# Edits to a minibinder against toxin YoeB

The target was toxin YoeB from Nitrospirota.

Target sequence: MTEICTTATFDELFLKLPKKIQAKTEEKTRLFRENHFNPILRTEKLHPRGHDVWSFRVDVHYRIVFKFTGKDTVEFRFVGHYNQIYDYNIFRE

Starting binder: GEEEEERRLRKRLFEATKTLFAALLANAIAAGNEEFARSFREELEEDEQLDSISLGEAEVLLRALREQAETSPRLRRAYESFREAYEALQ

The two are predicted to dock like this:
């Protein structure tokens, strides 16, 4: 199982989501914890690839961006509309 | 032109993705994995409005499903067709 921690930025963004999207995020996070490469999540590595920063889909418009911090540990850094991903410092080491 | 060809190849990749997901669902049903099958079907119905797959997403699916594709002929065929569609875009 994948161990998840979140950043303050992620927590703030999550609380601003519509309630329906918050619920969907919790459902997709459950699937992610069991298998972060579950096909329905459409997980992909973001560019530049050297930062080991990835995203998966909450729904057609919403994404979670995460970084691997260990073998099966991740840090969630962003949740929101895909057009806003790069407005945040998601590649910070 | 080249733009029309790329659009055609990306559509082919997305159609192969749908076939691959159908084969995954069928494989789960045949294996008696009812909880996965129900959950997966529900997610596919909710995501029906998605109209594309990125090359980054496809690359991950190829790696993640390579071993599982060996578990049934239907899943293997769908996987191979998906791989061919992805490779046509490289």

All structures and outcomes were computed predictions of the interface, and none was checked by experiment.

## 1. Binder positions 39 and 60

Ser39→Leu (helix 2) with Val60→Asn (helix 3) gave a better predicted binder, which became the current lead. Ser39 had only grazed target Leu31, whereas the larger, nonpolar leucine packed against target Leu31 and Ile40. Asn60 kept valine's contact with target Phe37 and added a hydrogen bond to the target's Thr43 backbone. Either edit could have been responsible.

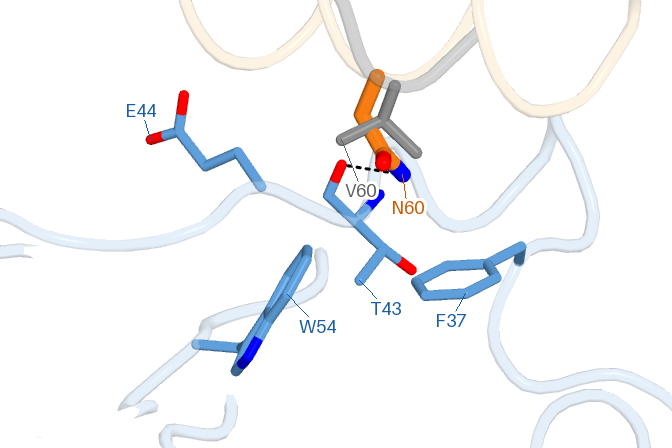
Val60→Asn near target Phe37, Thr43, Glu44 and Trp54, with the old side chain gray, the new one orange and target residues blue. Only one of the repeated predictions is pictured each time, with dashes for its possible hydrogen bonds; the text follows the consensus of the predictions, so the two can differ.

## 2. Binder positions 56 and 76

With Gly56→Ser (helix 3) and Arg76→Gln (helix 4), the modelled interface deteriorated sharply. Glycine had hardly touched target Glu44; serine packed against it and hydrogen-bonded to the target's Lys45 backbone. Position 76 made no lasting contact either way. Contacts lost elsewhere, including binder Phe21 with target Arg42, may have outweighed the new bond.

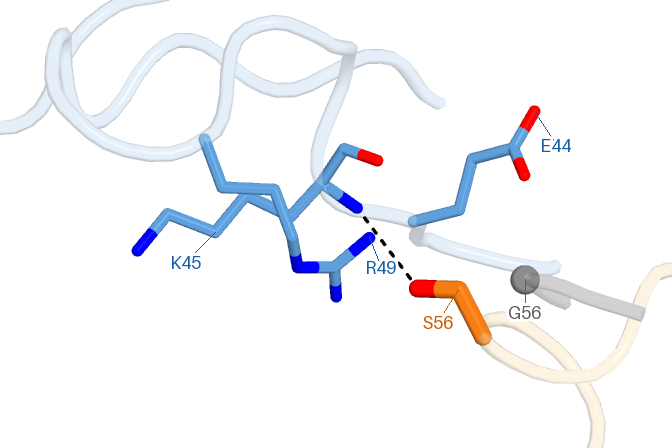
Gly56→Ser beside target Glu44, Lys45 and Arg49.

## 3. Binder positions 61, 64 and 81

Leu61→Asn and Ala64→Ser (helix 3), with Ser81→Ala (helix 4), made a far poorer predicted binder that could not be placed reliably. Leu61 had rested on target Pro39 and Ala64 had brushed target Phe37, while Ser81 lay outside the interface. Polar replacements plausibly suited these nonpolar surfaces badly.

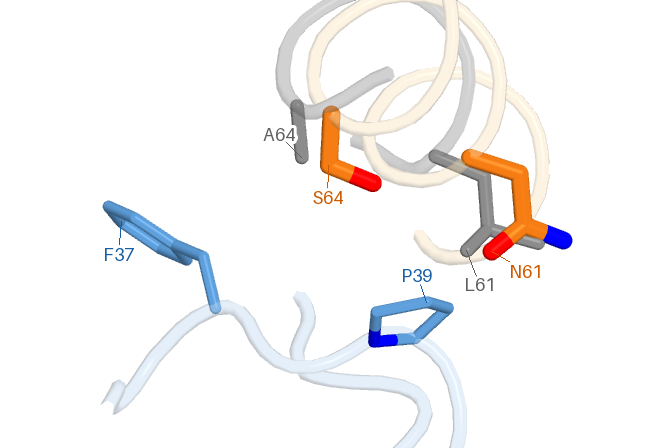
Leu61→Asn and Ala64→Ser with target Phe37 and Pro39.

## 4. Binder positions 39 and 49

Leu39→Pro and Gln49→Met, both in helix 2, left the modelled interface about as good as the current lead's and were not kept. Proline held target Leu31 but lost Ile40. Methionine gave up glutamine's hydrogen bonds to target Arg42 and Arg57 and its packing on target Val60, suggesting that these were dispensable.

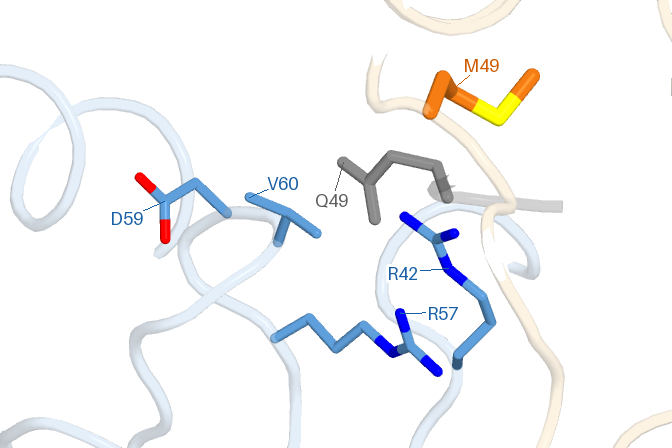
Gln49→Met among target Arg42, Arg57, Asp59 and Val60.

## 5. Binder positions 40, 49 and 56

Phe40→Met and Gln49→Leu (helix 2), with Gly56→His (helix 3), were expected to hurt binding severely. Phe40 had covered target Pro39 and Ile40, Gln49 had supplied hydrogen bonds, and Gly56 had skimmed target Glu44. Histidine may have crowded that spot, but the mutant's placement was too uncertain to tell.

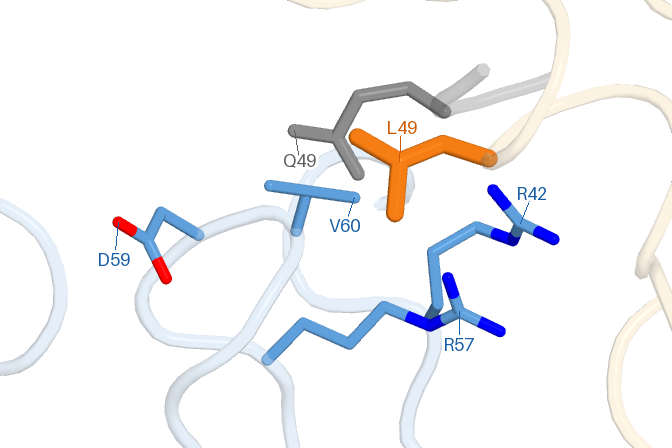
Gln49→Leu near target Arg42, Arg57, Asp59 and Val60.

## 6. Binder positions 43, 48 and 65

The modelled interface deteriorated greatly after Glu43→Trp and Glu48→Ser (helix 2) with Leu65→Phe (helix 3). Glu43 had touched target Ile40 and formed a salt bridge with target Arg42; Glu48 and Leu65 had packed on target Val60 and Pro39, respectively. No dependable bound arrangement emerged, perhaps because the aromatic replacements were too bulky.

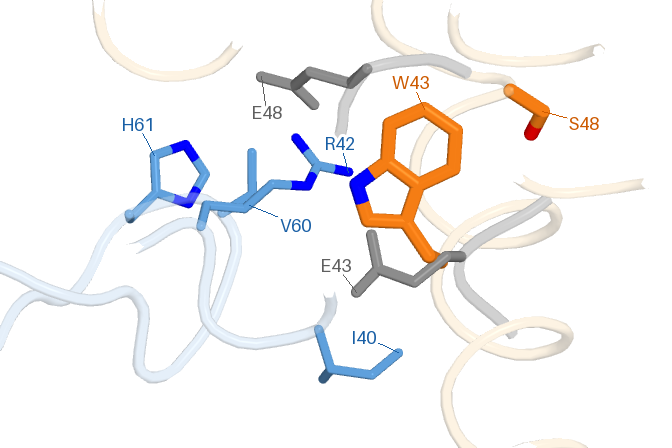
Glu43→Trp and Glu48→Ser, laid onto the earlier design's pose, with target Ile40, Arg42, Val60 and His61.

## 7. Binder positions 39 and 48

Leu39→Lys and Glu48→Phe, in helix 2, produced a much poorer predicted binder with a shifted pose. Lysine lost leucine's packing on target Leu31 and Ile40, a patch probably ill suited to a charge. Phe48 left target Val60 and only grazed target Arg42.

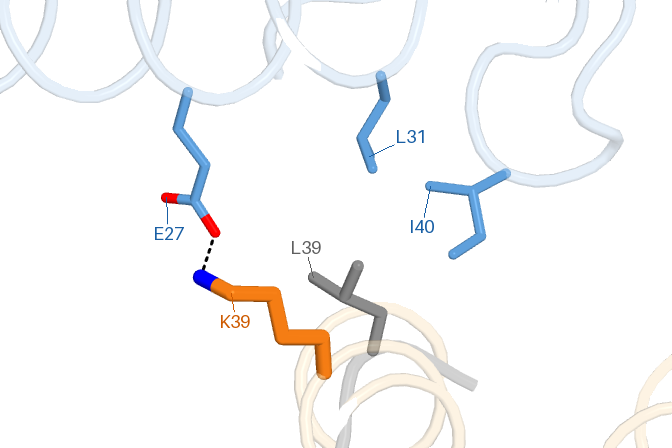
Leu39→Lys beside target Glu27, Leu31 and Ile40.

## 8. Binder positions 40 and 53

Phe40→Ala (helix 2) and Ile53→Pro (the following loop) made little predicted difference and were dropped. Alanine surrendered most of the ring's contact with target Pro39 and Ile40, but binder Phe21 and Phe36 gained packing there, possibly compensating. Position 53 remained at the fringe of target Arg42 and Arg57.

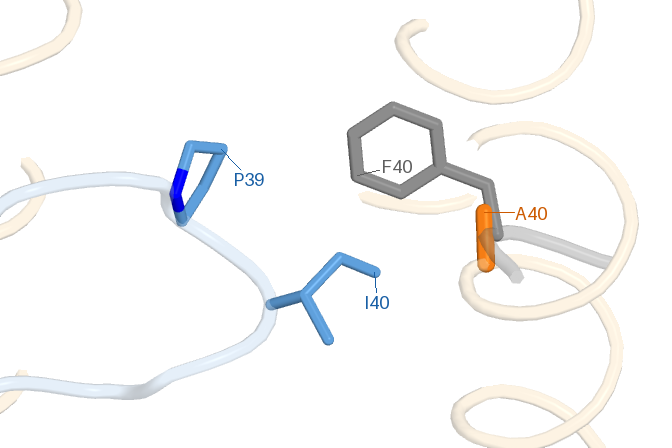
Phe40→Ala with target Pro39 and Ile40.

## 9. Binder positions 36, 47 and 84

With Phe36→Tyr and Asp47→Met (helix 2) and Glu84→Asp (helix 4), the modelled interface improved, and this mutant became the current lead. Phe36 had merely brushed target Leu31 and Asn38; tyrosine, with its added hydroxyl, hydrogen-bonded to that asparagine. Met47 packed against target Arg42, where aspartate had made no stable contact. Position 84 stayed clear of the target, making the helix 2 edits the likelier contributors.

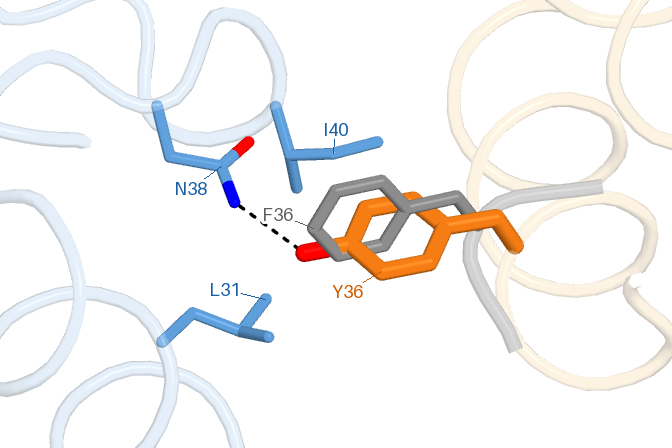
Phe36→Tyr near target Leu31, Asn38 and Ile40.

## 10. Binder positions 46, 56 and 64

Glu46→Phe (helix 2), with Gly56→Ala and Ala64→Ile (helix 3), yielded a far poorer predicted binder. Yet each added packing: Phe46 extended from target Asp59 to Val60, Ala56 pressed on target Glu44, and Ile64 engaged target Phe37 and Pro39. Binder Leu50 lost target Val60, but the contacts did not readily explain so large a decline.

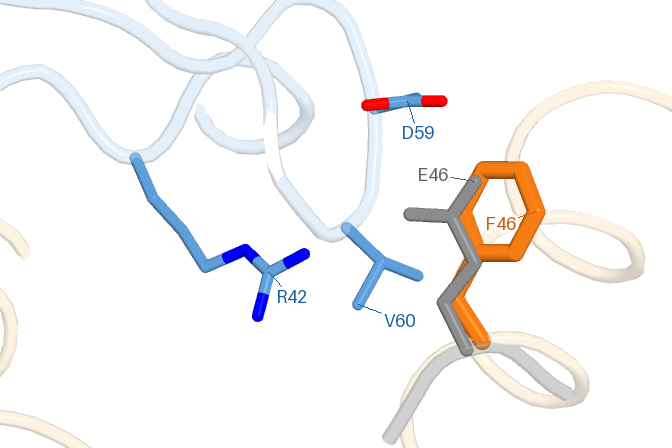
Glu46→Phe beside target Arg42, Asp59 and Val60.

## 11. Binder positions 50 and 57

Leu50→Met (loop) and Glu57→Arg (helix 3) were expected to hurt greatly, leaving no credible bound pose. Leu50 had packed on target Val60. Binder Glu57 had lain against target Arg42 and Glu44 and formed a salt bridge with target Arg57, so reversing its charge probably introduced repulsion from both arginines.

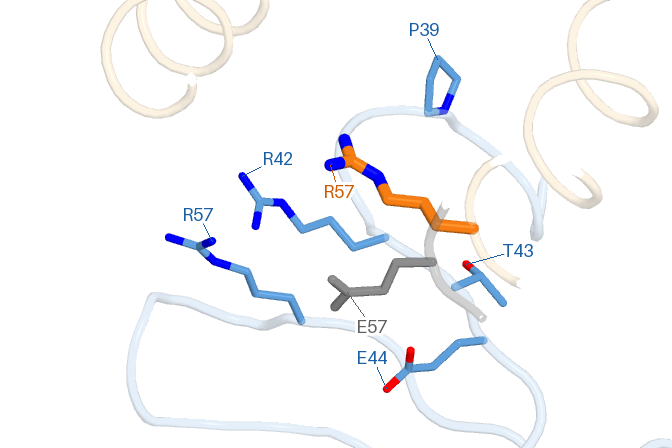
Binder Glu57→Arg with target Pro39, Arg42, Thr43, Glu44 and Arg57.

## 12. Binder positions 36, 39 and 60

Restoring starting residues through Tyr36→Phe and Leu39→Ser (helix 2) and Asn60→Val (helix 3) made the modelled interface deteriorate steeply. The hydrogen bond to target Asn38 vanished, as did packing on target Leu31. Valine packed on target Phe37 and Thr43, which Asn60 by then touched only lightly, but this evidently did not rescue the mutant.

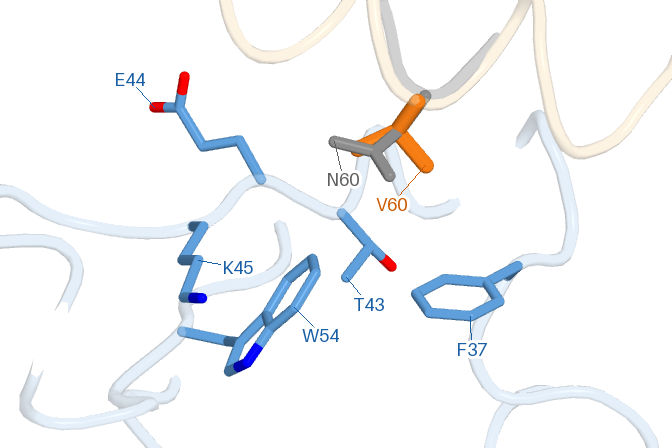
Asn60→Val among target Phe37, Thr43, Glu44, Lys45 and Trp54.

## 13. Binder positions 38 and 54

A much poorer predicted binder resulted from Arg38→Met (helix 2) and Ser54→Asp (loop). Arg38 had formed a salt bridge with target Glu27, despite lying near target Lys24; methionine made no lasting contact. Asp54 replaced serine's hydrogen bond to target Glu44 with a like-charge pairing. Both edits plausibly worsened the electrostatic fit.

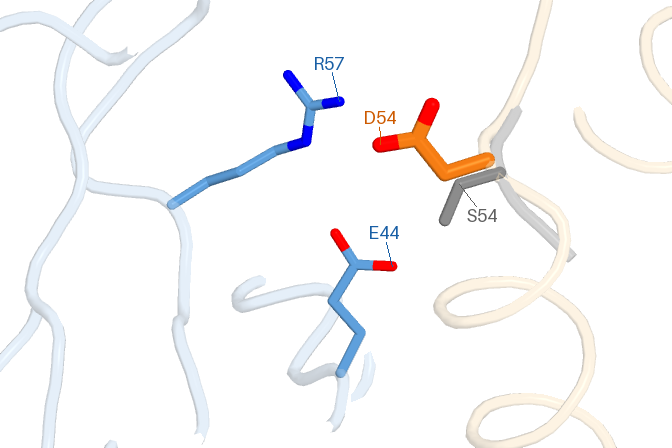
Ser54→Asp near target Glu44 and Arg57.

## 14. Binder positions 38 and 65

Arg38→Tyr (helix 2) with Leu65→Val (helix 3) was also expected to hurt badly. Valine preserved leucine's contact with target Pro39, whereas tyrosine lost the salt bridge to target Glu27. This again suggested a role for the arginine, although it was never changed alone.

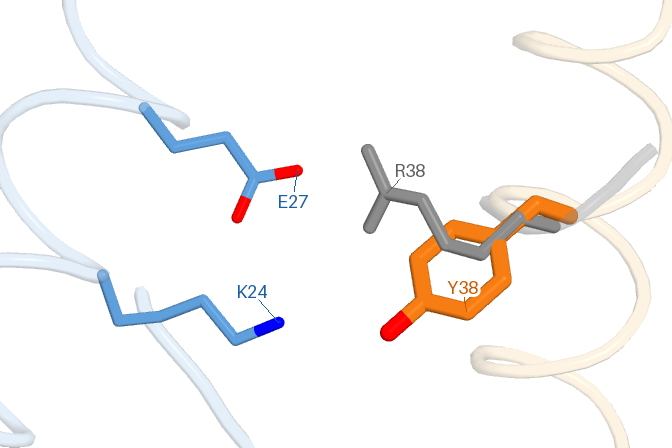
Arg38→Tyr with target Lys24 and Glu27.

## 15. Binder positions 40 and 43

Phe40→Tyr and Glu43→Val, in helix 2, gave a better predicted binder and were carried forward as the current lead. Tyrosine kept the ring's packing on target Ile40. Valine abandoned glutamate's salt bridges to target Lys28 and Arg42 and packed against target Ile40 and Arg42. Binder Glu46 took up a salt bridge with that arginine, so the mutant may have gained nonpolar contact while preserving charge pairing.

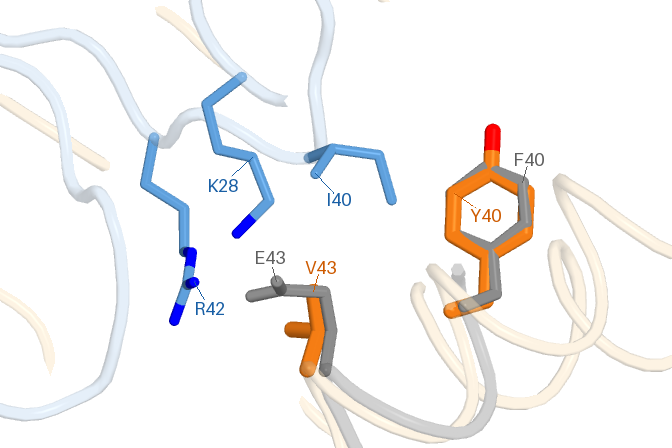
Phe40→Tyr and Glu43→Val beside target Lys28, Ile40 and Arg42.

## 16. Binder positions 64 and 65

The modelled interface was essentially level after Ala64→Leu and Leu65→Asp in helix 3, and the current lead stood. Leu64 lost alanine's packing on target Phe37 and only skimmed target Pro39, which Asp65 no longer contacted. Binder Arg63 gained packing on target Phe37, perhaps offsetting these losses.

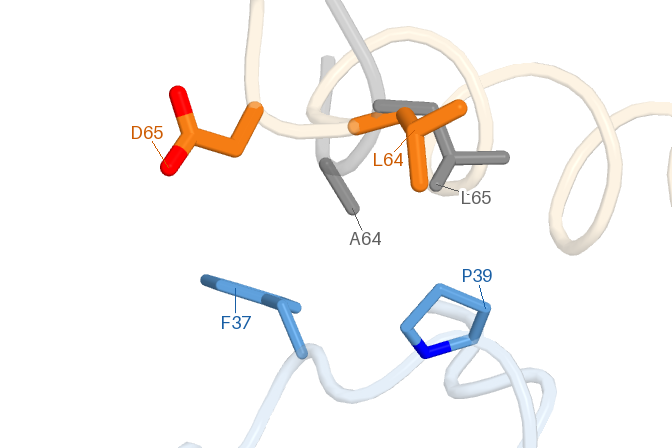
Ala64→Leu and Leu65→Asp with target Phe37 and Pro39.

## 17. Binder positions 21, 43 and 60

Phe21→Leu (helix 1), Val43→Glu (helix 2) and Asn60→Leu (helix 3) together made a far poorer predicted binder. The smaller Leu21 lost the ring's contacts with target Pro39 and Arg42. Glu43 regained its earlier salt bridges, and Leu60 packed on target Phe37, Thr43 and Trp54 more closely than asparagine had, while binder Ala64 lost target Phe37. Losing the ring was a plausible but unisolated cause.

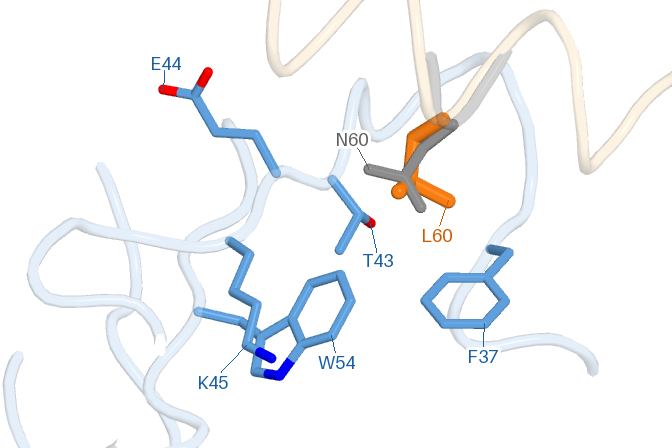
Asn60→Leu among target Phe37, Thr43, Glu44, Lys45 and Trp54.

## 18. Binder positions 36 and 43

With Tyr36→Met and Val43→Ser in helix 2, the modelled interface deteriorated. Methionine lacked tyrosine's hydrogen bond to target Asn38, and the small, polar serine scarcely reached target Ile40 and lost Arg42. Either loss could have mattered.

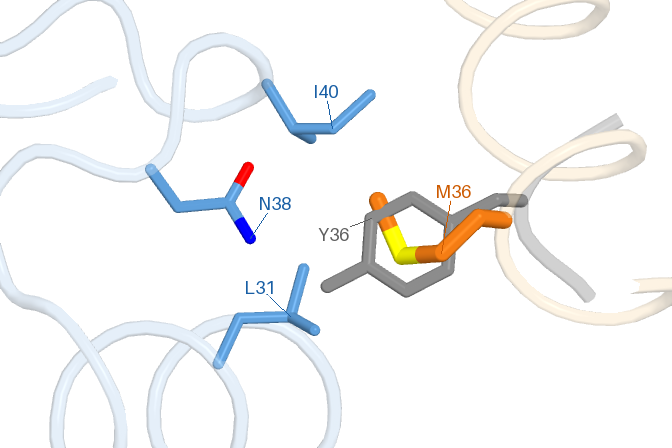
Tyr36→Met near target Leu31, Asn38 and Ile40.

## Final design and target preferences

Mutant 15 was the best overall, a far better predicted binder than the start, with a confidently modelled interface. It carried Phe36→Tyr, Ser39→Leu, Phe40→Tyr, Glu43→Val, Asp47→Met, Val60→Asn and Glu84→Asp.

Final binder: GEEEEERRLRKRLFEATKTLFAALLANAIAAGNEEYARLYREVLEEMEQLDSISLGEAENLLRALREQAETSPRLRRAYESFRDAYEALQ

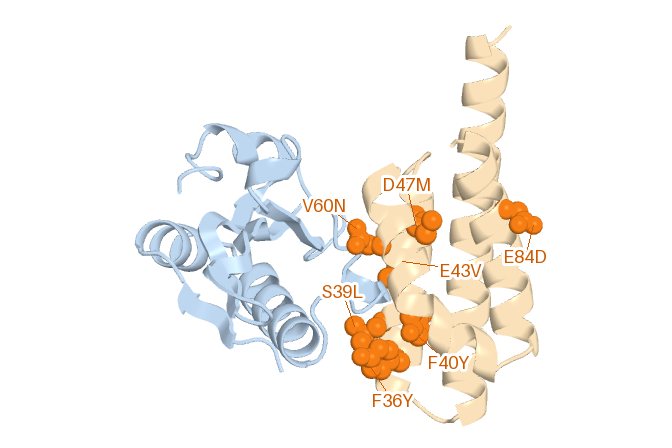
The final complex, with the target pale blue, the binder pale orange and side chains that differ from the start as orange spheres.

Because edits always came in groups, preferences at single positions remained inferences. The predictions favored nonpolar coverage of target Leu31, Pro39, Ile40 and the Arg42 side chain, supplied by binder Phe21, Leu39, Val43 and Leu61, with binder Leu50 on target Val60. Binder positions 40 and 65 also packed there, but each gave up its contact in one mutant without a net predicted cost.

Around this patch, the predictions favored matched polar groups: binder Tyr36 for target Asn38, binder Arg38 for target Glu27, binder Ser54 for target Glu44, and binder Glu46 and Glu57 for target Arg42 and Arg57, respectively. They disfavored mutants that enlarged binder Gly56, exchanged Asn60 for a nonpolar residue, placed a positive charge at binder position 39 or 57, or put an acid at position 54. Added packing alone did not reliably give a better predicted binder.